The target is a response regulator receiver protein from Hymenobacter.

Target sequence: MLLEDIVTPRLLTCAIIDDDEINRLTLQHCIGLTSSLHLIASLKGGVEGLNFFSLGRRVDVLFLDVEMPDLNGIEMIRLVPEPPEVIFTTAYESFGMEAYELNIADYLVKPFSYGRFQQAVQRAAERLHPALPVKLDLRQ

Starting binder sequence: MRRFAARLTPEERAAVRAEYLELLADEDAMDLFVRLVQRMRRASPDPEQVSSLDVAYELFAIHVELGGDLDAVEAVLDAEERFAAR

Modelled complex:
Amino acid sequence: MLLEDIVTPRLLTCAIIDDDEINRLTLQHCIGLTSSLHLIASLKGGVEGLNFFSLGRRVDVLFLDVEMPDLNGIEMIRLVPEPPEVIFTTAYESFGMEAYELNIADYLVKPFSYGRFQQAVQRAAERLHPALPVKLDLRQ
Amino acid sequence: MRRFAARLTPEERAAVRAEYLELLADEDAMDLFVRLVQRMRRASPDPEQVSSLDVAYELFAIHVELGGDLDAVEAVLDAEERFAAR
Repeated sequence: MLLEDIVTPRLLTCAIIDDDEINRLTLQHCIGLTSSLHLIASLKGGVEGLNFFSLGRRVDVLFLDVEMPDLNGIEMIRLVPEPPEVIFTTAYESFGMEAYELNIADYLVKPFSYGRFQQAVQRAAERLHPALPVKLDLRQ
Repeated sequence: MRRFAARLTPEERAAVRAEYLELLADEDAMDLFVRLVQRMRRASPDPEQVSSLDVAYELFAIHVELGGDLDAVEAVLDAEERFAAR
């Protein structure tokens, strides 16, 4: 066992569930730019997503499309008993109230910038590690 | 714009995909693209009911027609805003 393995910050595993190939490519690109993330799966719909979790697979963070025709993201995640930290992706600005009720990490209005993606990932990471809150002091 | 993509032949979809991958690889261009999409959505009659993804596909189609030049797309939007403000 290398000393580096003990000290190295844990990579966050993640998955994508989105029926639109362009949006999956956008997320794959953003994840590839983010050294703290490791992509486990990129899935095309809500039924495929539910099957992924029903087989006992786990990820730390889930990028989940709300507007999927087979089984929308909200319906899908309500069926997962111990869901990961969820970052919804949505085509509509007004989504926020339902996100609040589901206690999700964040939501991204498609299309989104890498900066906004990073912000959402940071929020999800903070929820996974609440004992080390980022209380960054401003300059004093 | 699922409607737009649904009308494309497989060859046309591959071309659109390739154009998008080029845009995506340029972080500054992608930042501008996102800003222009949101600007266009907010200018719509009912911004909260408009799919920003549909707006993105529409704006991307204009981008391709203008030879892959988002600055030209921005200039078109600027001109439209000045006209609408009269």

All structures and binding changes described here are computed predictions, with nothing measured in the lab.

## Trial 1

Q: With L24->S, E27->D and V34->G in the binder, is binding to the target tightened or loosened?

A: Greatly loosened, by the look of the prediction. In the parent sequence, meaning the best design so far, L24 rests against target T26 and H29, V34 meets target P111 and F112, and E27 only grazes target Y114. The variant cannot be placed reliably. Losing two hydrophobic side chains is a plausible cause, though no replacement is tested separately.

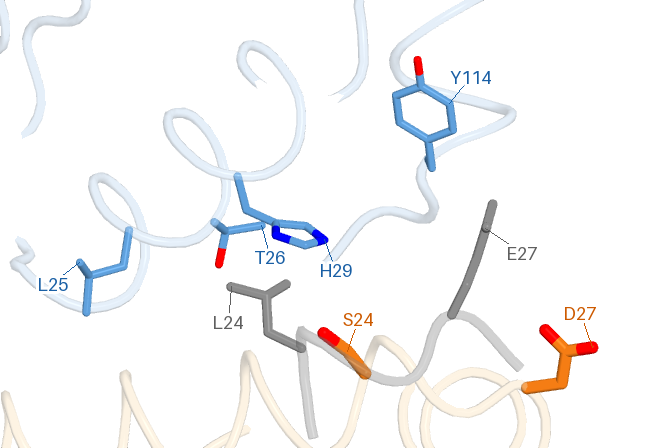
L24->S and E27->D overlaid on the parent pose, with old side chains gray, new ones orange and target L25, T26, H29 and Y114 blue. These views use one predicted model apiece and draw its polar contacts as dashes; the description keeps to bonds found in a majority of the models.

## Trial 2

Q: Is the interaction with the target likely to be reinforced by F60->L?

A: No, it is predicted to be severely undermined. F60, in binder helix 4, has no lasting contact with the target, yet the variant finds no convincing binding position. The contacts do not explain this.

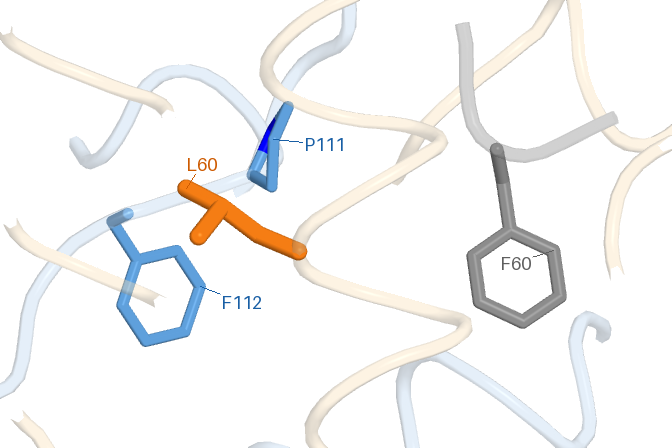
F60->L overlaid on the parent pose, with target P111 and F112.

## Trial 3

Q: Would L21->R tighten or loosen the grip on the target?

A: Loosen it sharply, the model predicts. L21 in binder helix 2 lies against target L25, and with arginine the docking becomes uncertain. A long, positively charged side chain may fit this spot poorly.

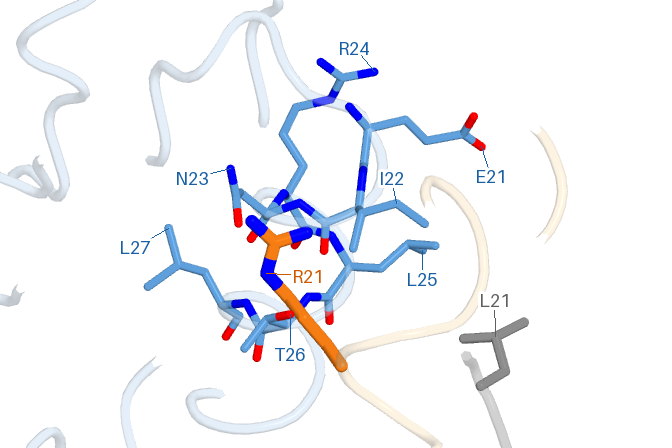
L21->R overlaid on the parent pose, near target I22, R24 and L25.

## Trial 4

Q: Following L24->Q, D31->I and Q38->Y, how does binding compare with that of the parent sequence?

A: It is predicted to be far worse. Binder D31 only brushes target S113, and Q38 target E93 and V109, whereas L24 sits against target T26 and H29. Making that leucine polar is a natural suspect, but with three replacements and no dependable complex, the cause stays open.

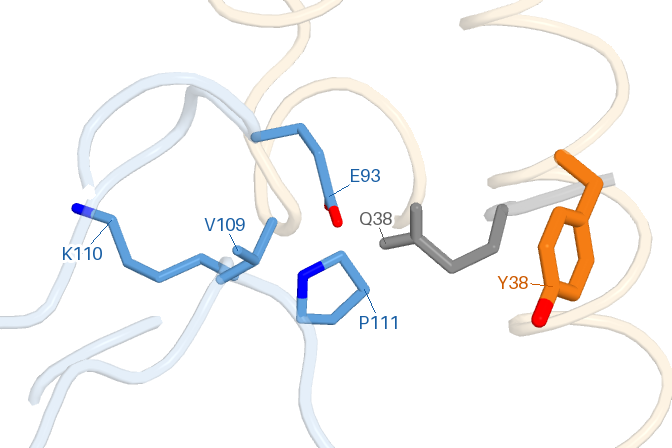
Q38->Y overlaid on the parent pose, near target E93 and V109.

## Trial 5

Q: With L21->V, E48->F and Y57->Q, is binding tightened or loosened?

A: Much loosened, going by the prediction. Before the replacements, L21 meets target L25, loop residue E48 skims target Y92 and S94, and Y57 hydrogen-bonds to target D20 while leaning on I22. No trustworthy arrangement emerges afterwards. The smaller side chains at 21 and 57 may cover the target's hydrophobic surface less well.

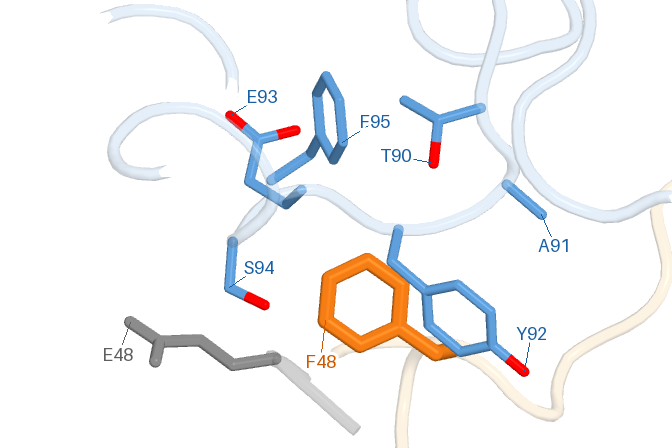
E48->F overlaid on the parent pose, near target Y92 and S94.

## Trial 6

Q: Are Y20->T, V34->Q and S51->L likely to reinforce the interaction?

A: No, they are expected to undermine it badly. All three original residues engage the target: Y20 lies on I22 and hydrogen-bonds to T26, V34 covers P111 and F112, and S51 meets Y92. The variant's placement is unresolved, so the loss cannot be traced to one patch.

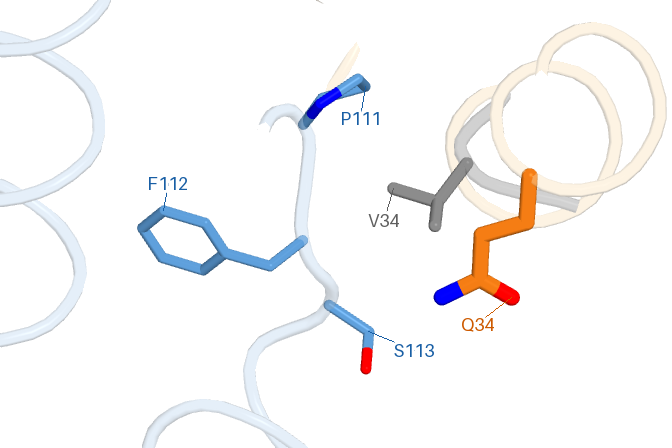
V34->Q overlaid on the parent pose, near target P111, F112 and S113.

## Trial 7

Q: Would R17->Y tighten or loosen the grip?

A: Loosen it greatly, as modelled. R17 in binder helix 2 forms a salt bridge with target E21 and lies along target L25. Tyrosine contacts target I22 and L25 and hydrogen-bonds to the L25 backbone, but cannot pair charges. Its neighbours shift too: binder Y20 loses target I22 and its hydrogen bond to T26, while binder L21 trades target L25 for H29. The new contacts apparently do not repay these losses.

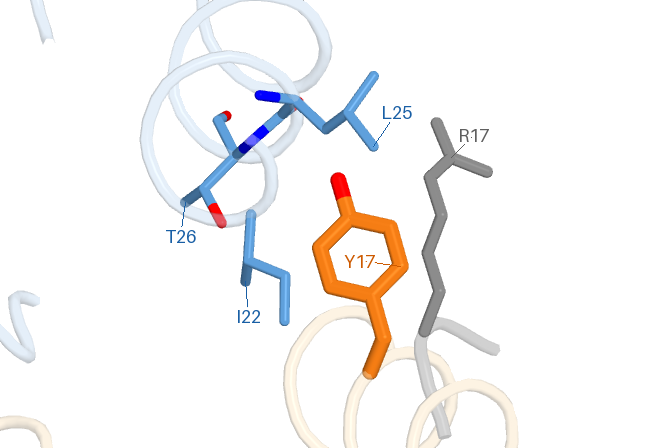
R17->Y with the parent overlaid on the new pose, near target I22, L25 and T26.

## Trial 8

Q: Following L24->V, how does the binder compare with the parent sequence?

A: It is predicted to bind far worse. L24 fits against target T26 and H29, with a backbone hydrogen bond to H29, while the valine variant has no settled placement. Valine is also hydrophobic, but shorter and less suited to helices, which suggests that greasiness alone is not enough here.

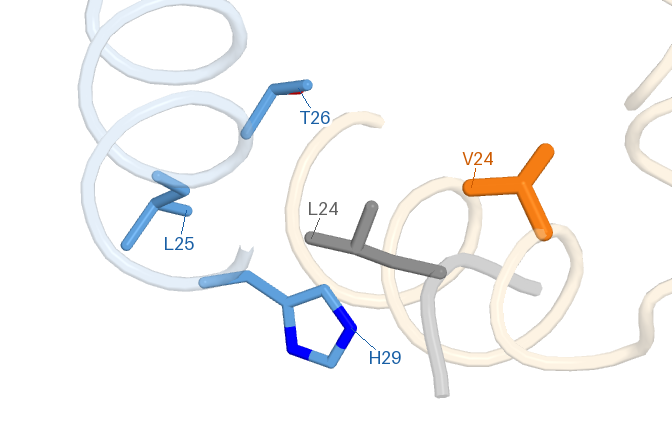
L24->V overlaid on the parent pose, near target L25, T26 and H29.

## Trial 9

Q: With Y57->N, is binding tightened or loosened?

A: Loosened a great deal, by the look of the model. Y57 in binder helix 4 offers a hydrogen bond to target D20 and a ring to target I22. With asparagine, no credible complex appears. It can form hydrogen bonds, but probably lacks the reach and surface to do both jobs.

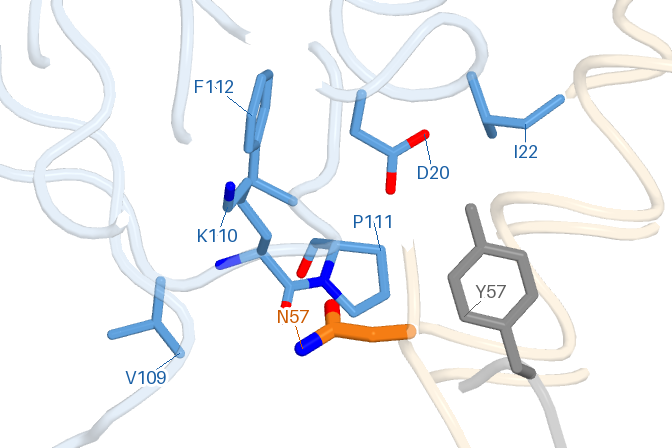
Y57->N overlaid on the parent pose, near target D20 and I22.

## Trial 10

Q: Is the interaction likely to be reinforced by R17->W?

A: No, the prediction has it heavily undermined. Tryptophan lies against target I22 and L25 but gives up the salt bridge to target E21. Binder R13 picks up that pairing, while binder L24 loses its backbone hydrogen bond to target H29. Both aromatics tried at 17 alter neighbouring contacts, so bulk may matter as well as charge.

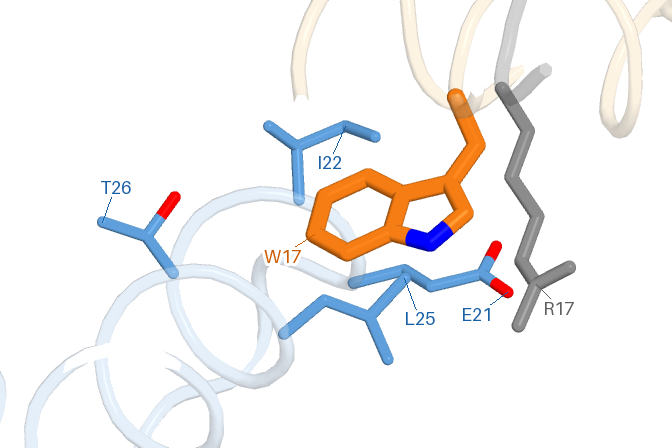
R17->W near target E21, I22, L25 and T26.

## Trial 11

Q: Would L21->W, R41->Y and E48->N tighten or loosen the grip?

A: Loosen it drastically, according to the computation. In the parent sequence, L21 touches target L25, R41 pairs with target E93, and E48 is marginal. The variant cannot be docked with confidence. Crowding at 21 and lost charge at 41 could both contribute.

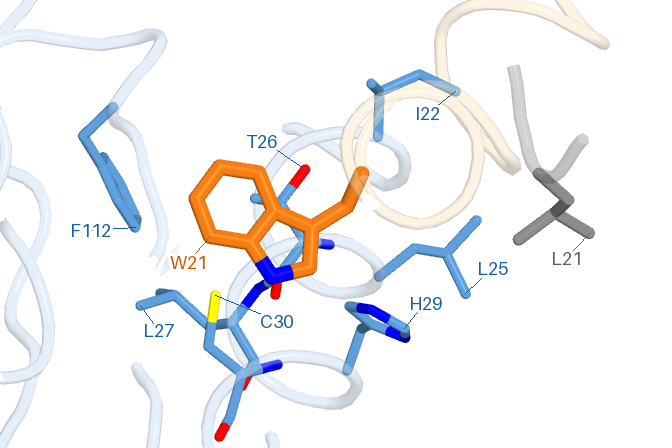
L21->W overlaid on the parent pose, near target L25, T26 and H29.

## Trial 12

Q: Following L77->V, how does the binder compare with the parent sequence?

A: It is predicted to bind better, and becomes the parent sequence. Neither side chain at this helix 5 position keeps contact with the target, and binder S52 even loses hydrogen bonds to the backbone of target A91 and K110. The contacts leave the gain unexplained, though a change in the binder's internal packing is possible.

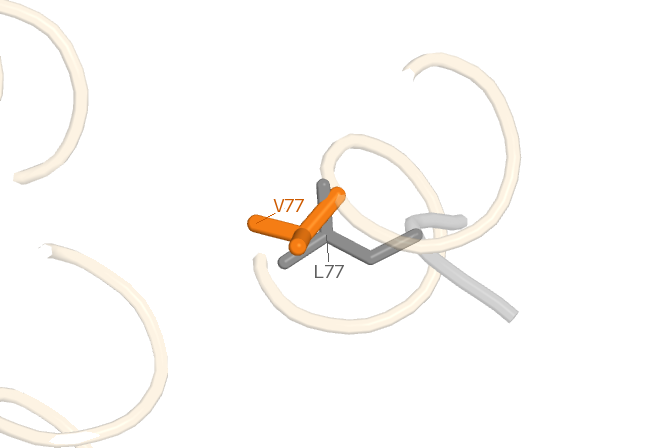
L77->V, with no target residue close enough to draw.

## Trial 13

Q: With R2->S, F60->L and F83->R, is binding tightened or loosened?

A: Tightened, going by the prediction, and all three join V77 in the parent sequence. S2 grazes target D20, L60 grazes target I22, and R83 has no steady target partner. Binder M1 gains a backbone hydrogen bond to target D19, L24 adds contact with target L25, and R17 shifts its packing from target L25 to E21.

No single replacement earns the credit. Recall that F60->L alone is very damaging in trial 2, so its effect seems to depend on the surrounding sequence.

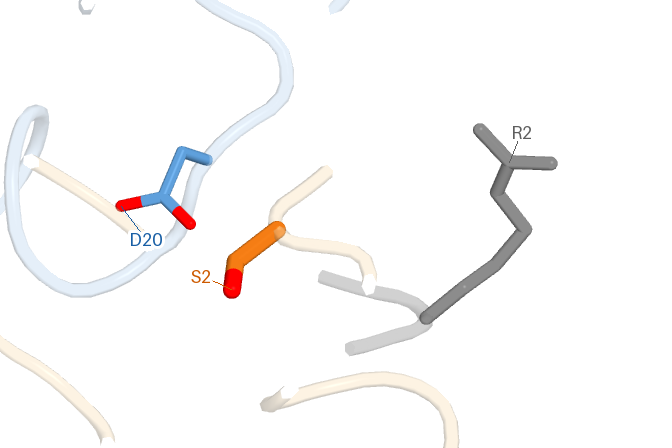
R2->S with the previous parent overlaid on the new pose, near target D20.

## Trial 14

Q: Are A5->I, R41->Y and V50->I likely to reinforce the interaction?

A: No, they are predicted to undermine it. Y41 still touches target E93 but cannot form arginine's salt bridge, which passes to binder R42. Position 5 stays off the interface, and I50 loses a faint contact with target A91. The substitute bridge may be a poorer one, though the trial does not isolate it.

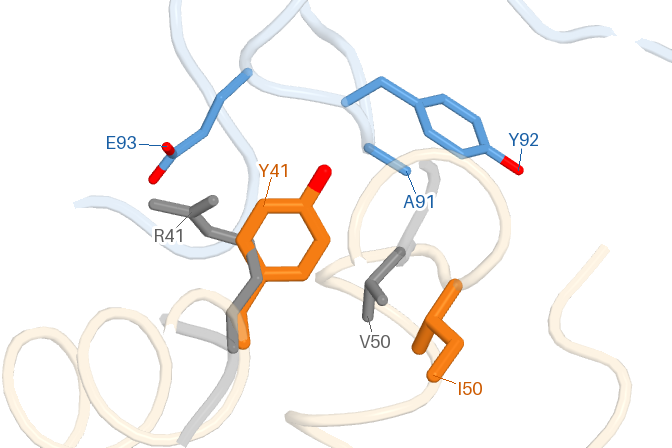
R41->Y and V50->I near target A91, Y92 and E93.

## Trial 15

Q: Would E19->R, L21->E and H63->E tighten or loosen the grip?

A: Likely neither, the model suggests, so the parent sequence stays. Binder positions 19 and 63 make no lasting target contact, and the new glutamate at 21 lies against target L25 as leucine does. Its methylene groups may supply enough packing, at least in this sequence.

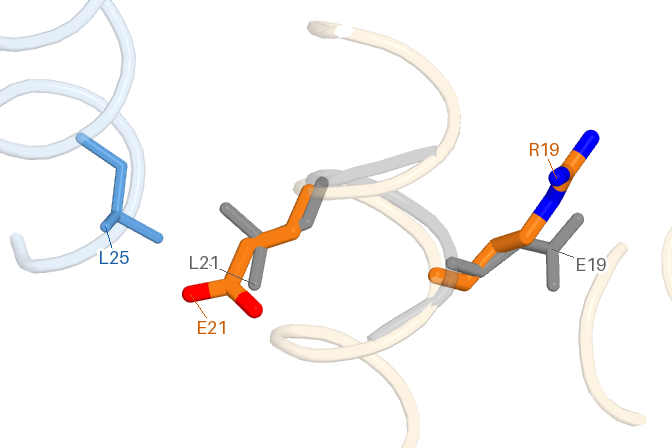
L21->E and E19->R, with target L25.

## Trial 16

Q: Following V34->R, E48->N and S52->F, how does the binder compare with the parent sequence?

A: It is expected to bind far worse. F52 presses on target K110 and P111, replacing serine's hydrogen bonds to the backbone of target A91 and K110. R34 keeps target P111 but trades F112 for S113, and N48 remains peripheral. Binder F33 and V37 both lose target P111, suggesting that the larger side chains pry helix 3 away.

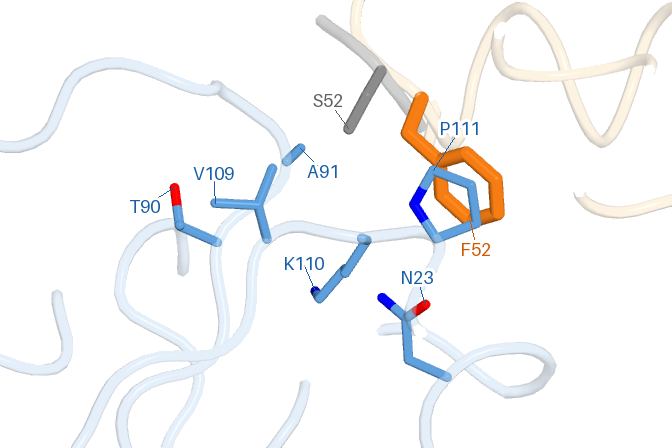
S52->F near target A91, K110 and P111.

## Trial 17

Q: With E48->A, is binding tightened or loosened?

A: Seemingly neither, in the prediction, and the replacement is not kept. E48 only skims target Y92 and S94, while A48 makes a backbone hydrogen bond to S94. The glutamate side chain appears dispensable.

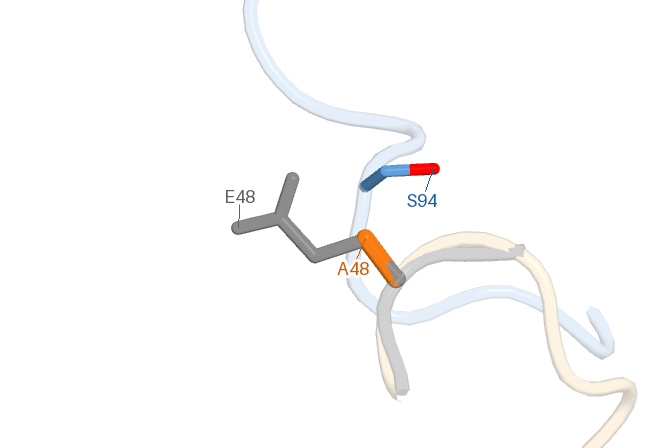
E48->A near target S94.

## Trial 18

Q: Is the interaction likely to be reinforced by L24->P, L53->K and L60->G?

A: No, it is predicted to be deeply undermined. L24 contacts target L25, T26 and H29, L53 meets target D20, I22 and K110, and L60 brushes target I22. The variant has no reliable bound arrangement. Proline and glycine may destabilize their helices, and lysine may repel target K110, but these effects cannot be separated.

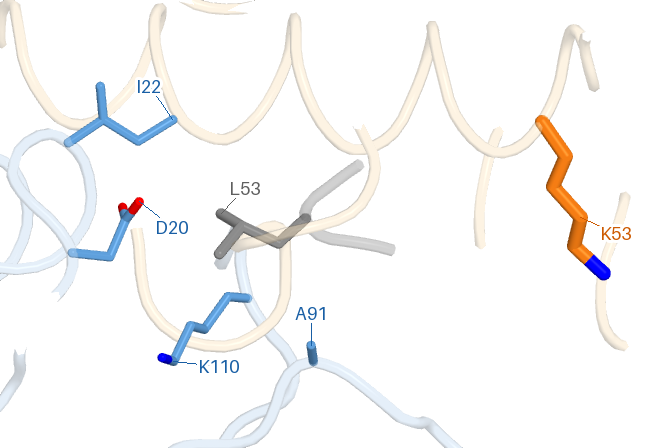
L53->K overlaid on the parent pose, near target D20, I22 and K110.

## What the target wants

The best design comes from trial 13 and carries R2->S, F60->L, L77->V and F83->R. It is predicted to bind far better than the start, with a confidently modelled interface.

Final binder sequence: MSRFAARLTPEERAAVRAEYLELLADEDAMDLFVRLVQRMRRASPDPEQVSSLDVAYELLAIHVELGGDLDAVEAVVDAEERRAAR

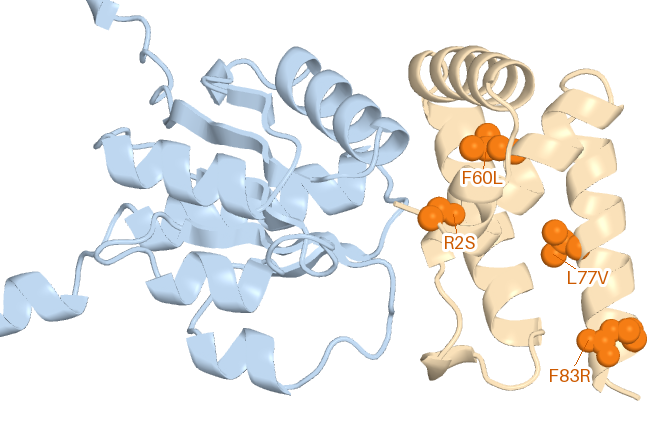
The final complex, with the target pale blue, the binder pale orange and side chains that differ from the start as orange spheres.

On binder helix 2, the predictions favor arginine at 17 to pair with target E21, and leucine at 24 against target L25, T26 and H29. On helix 4, they favor tyrosine at 57, spanning target D20 and I22. Single replacements support all three choices. Binder position 21 accepts leucine or, in one combination, glutamate.

The evidence elsewhere is less direct, coming from contacts and combined replacements. It favors binder Y20 against target I22 and T26, hydrophobic F33, V34, V37 and A56 around target P111, and positive R41 beside target E93. It also favors a small, hydrogen-bonding S52 at the backbone of target A91 and K110, followed by a nonpolar L53.

The predictions argue against aromatics at binder position 17, arginine at 21, shorter or polar substitutes at 24, loss of the ring at 57 and, more tentatively, bulk at 52. The computed gains come from keeping the main contact residues and varying positions at the edge of the interface or beyond it.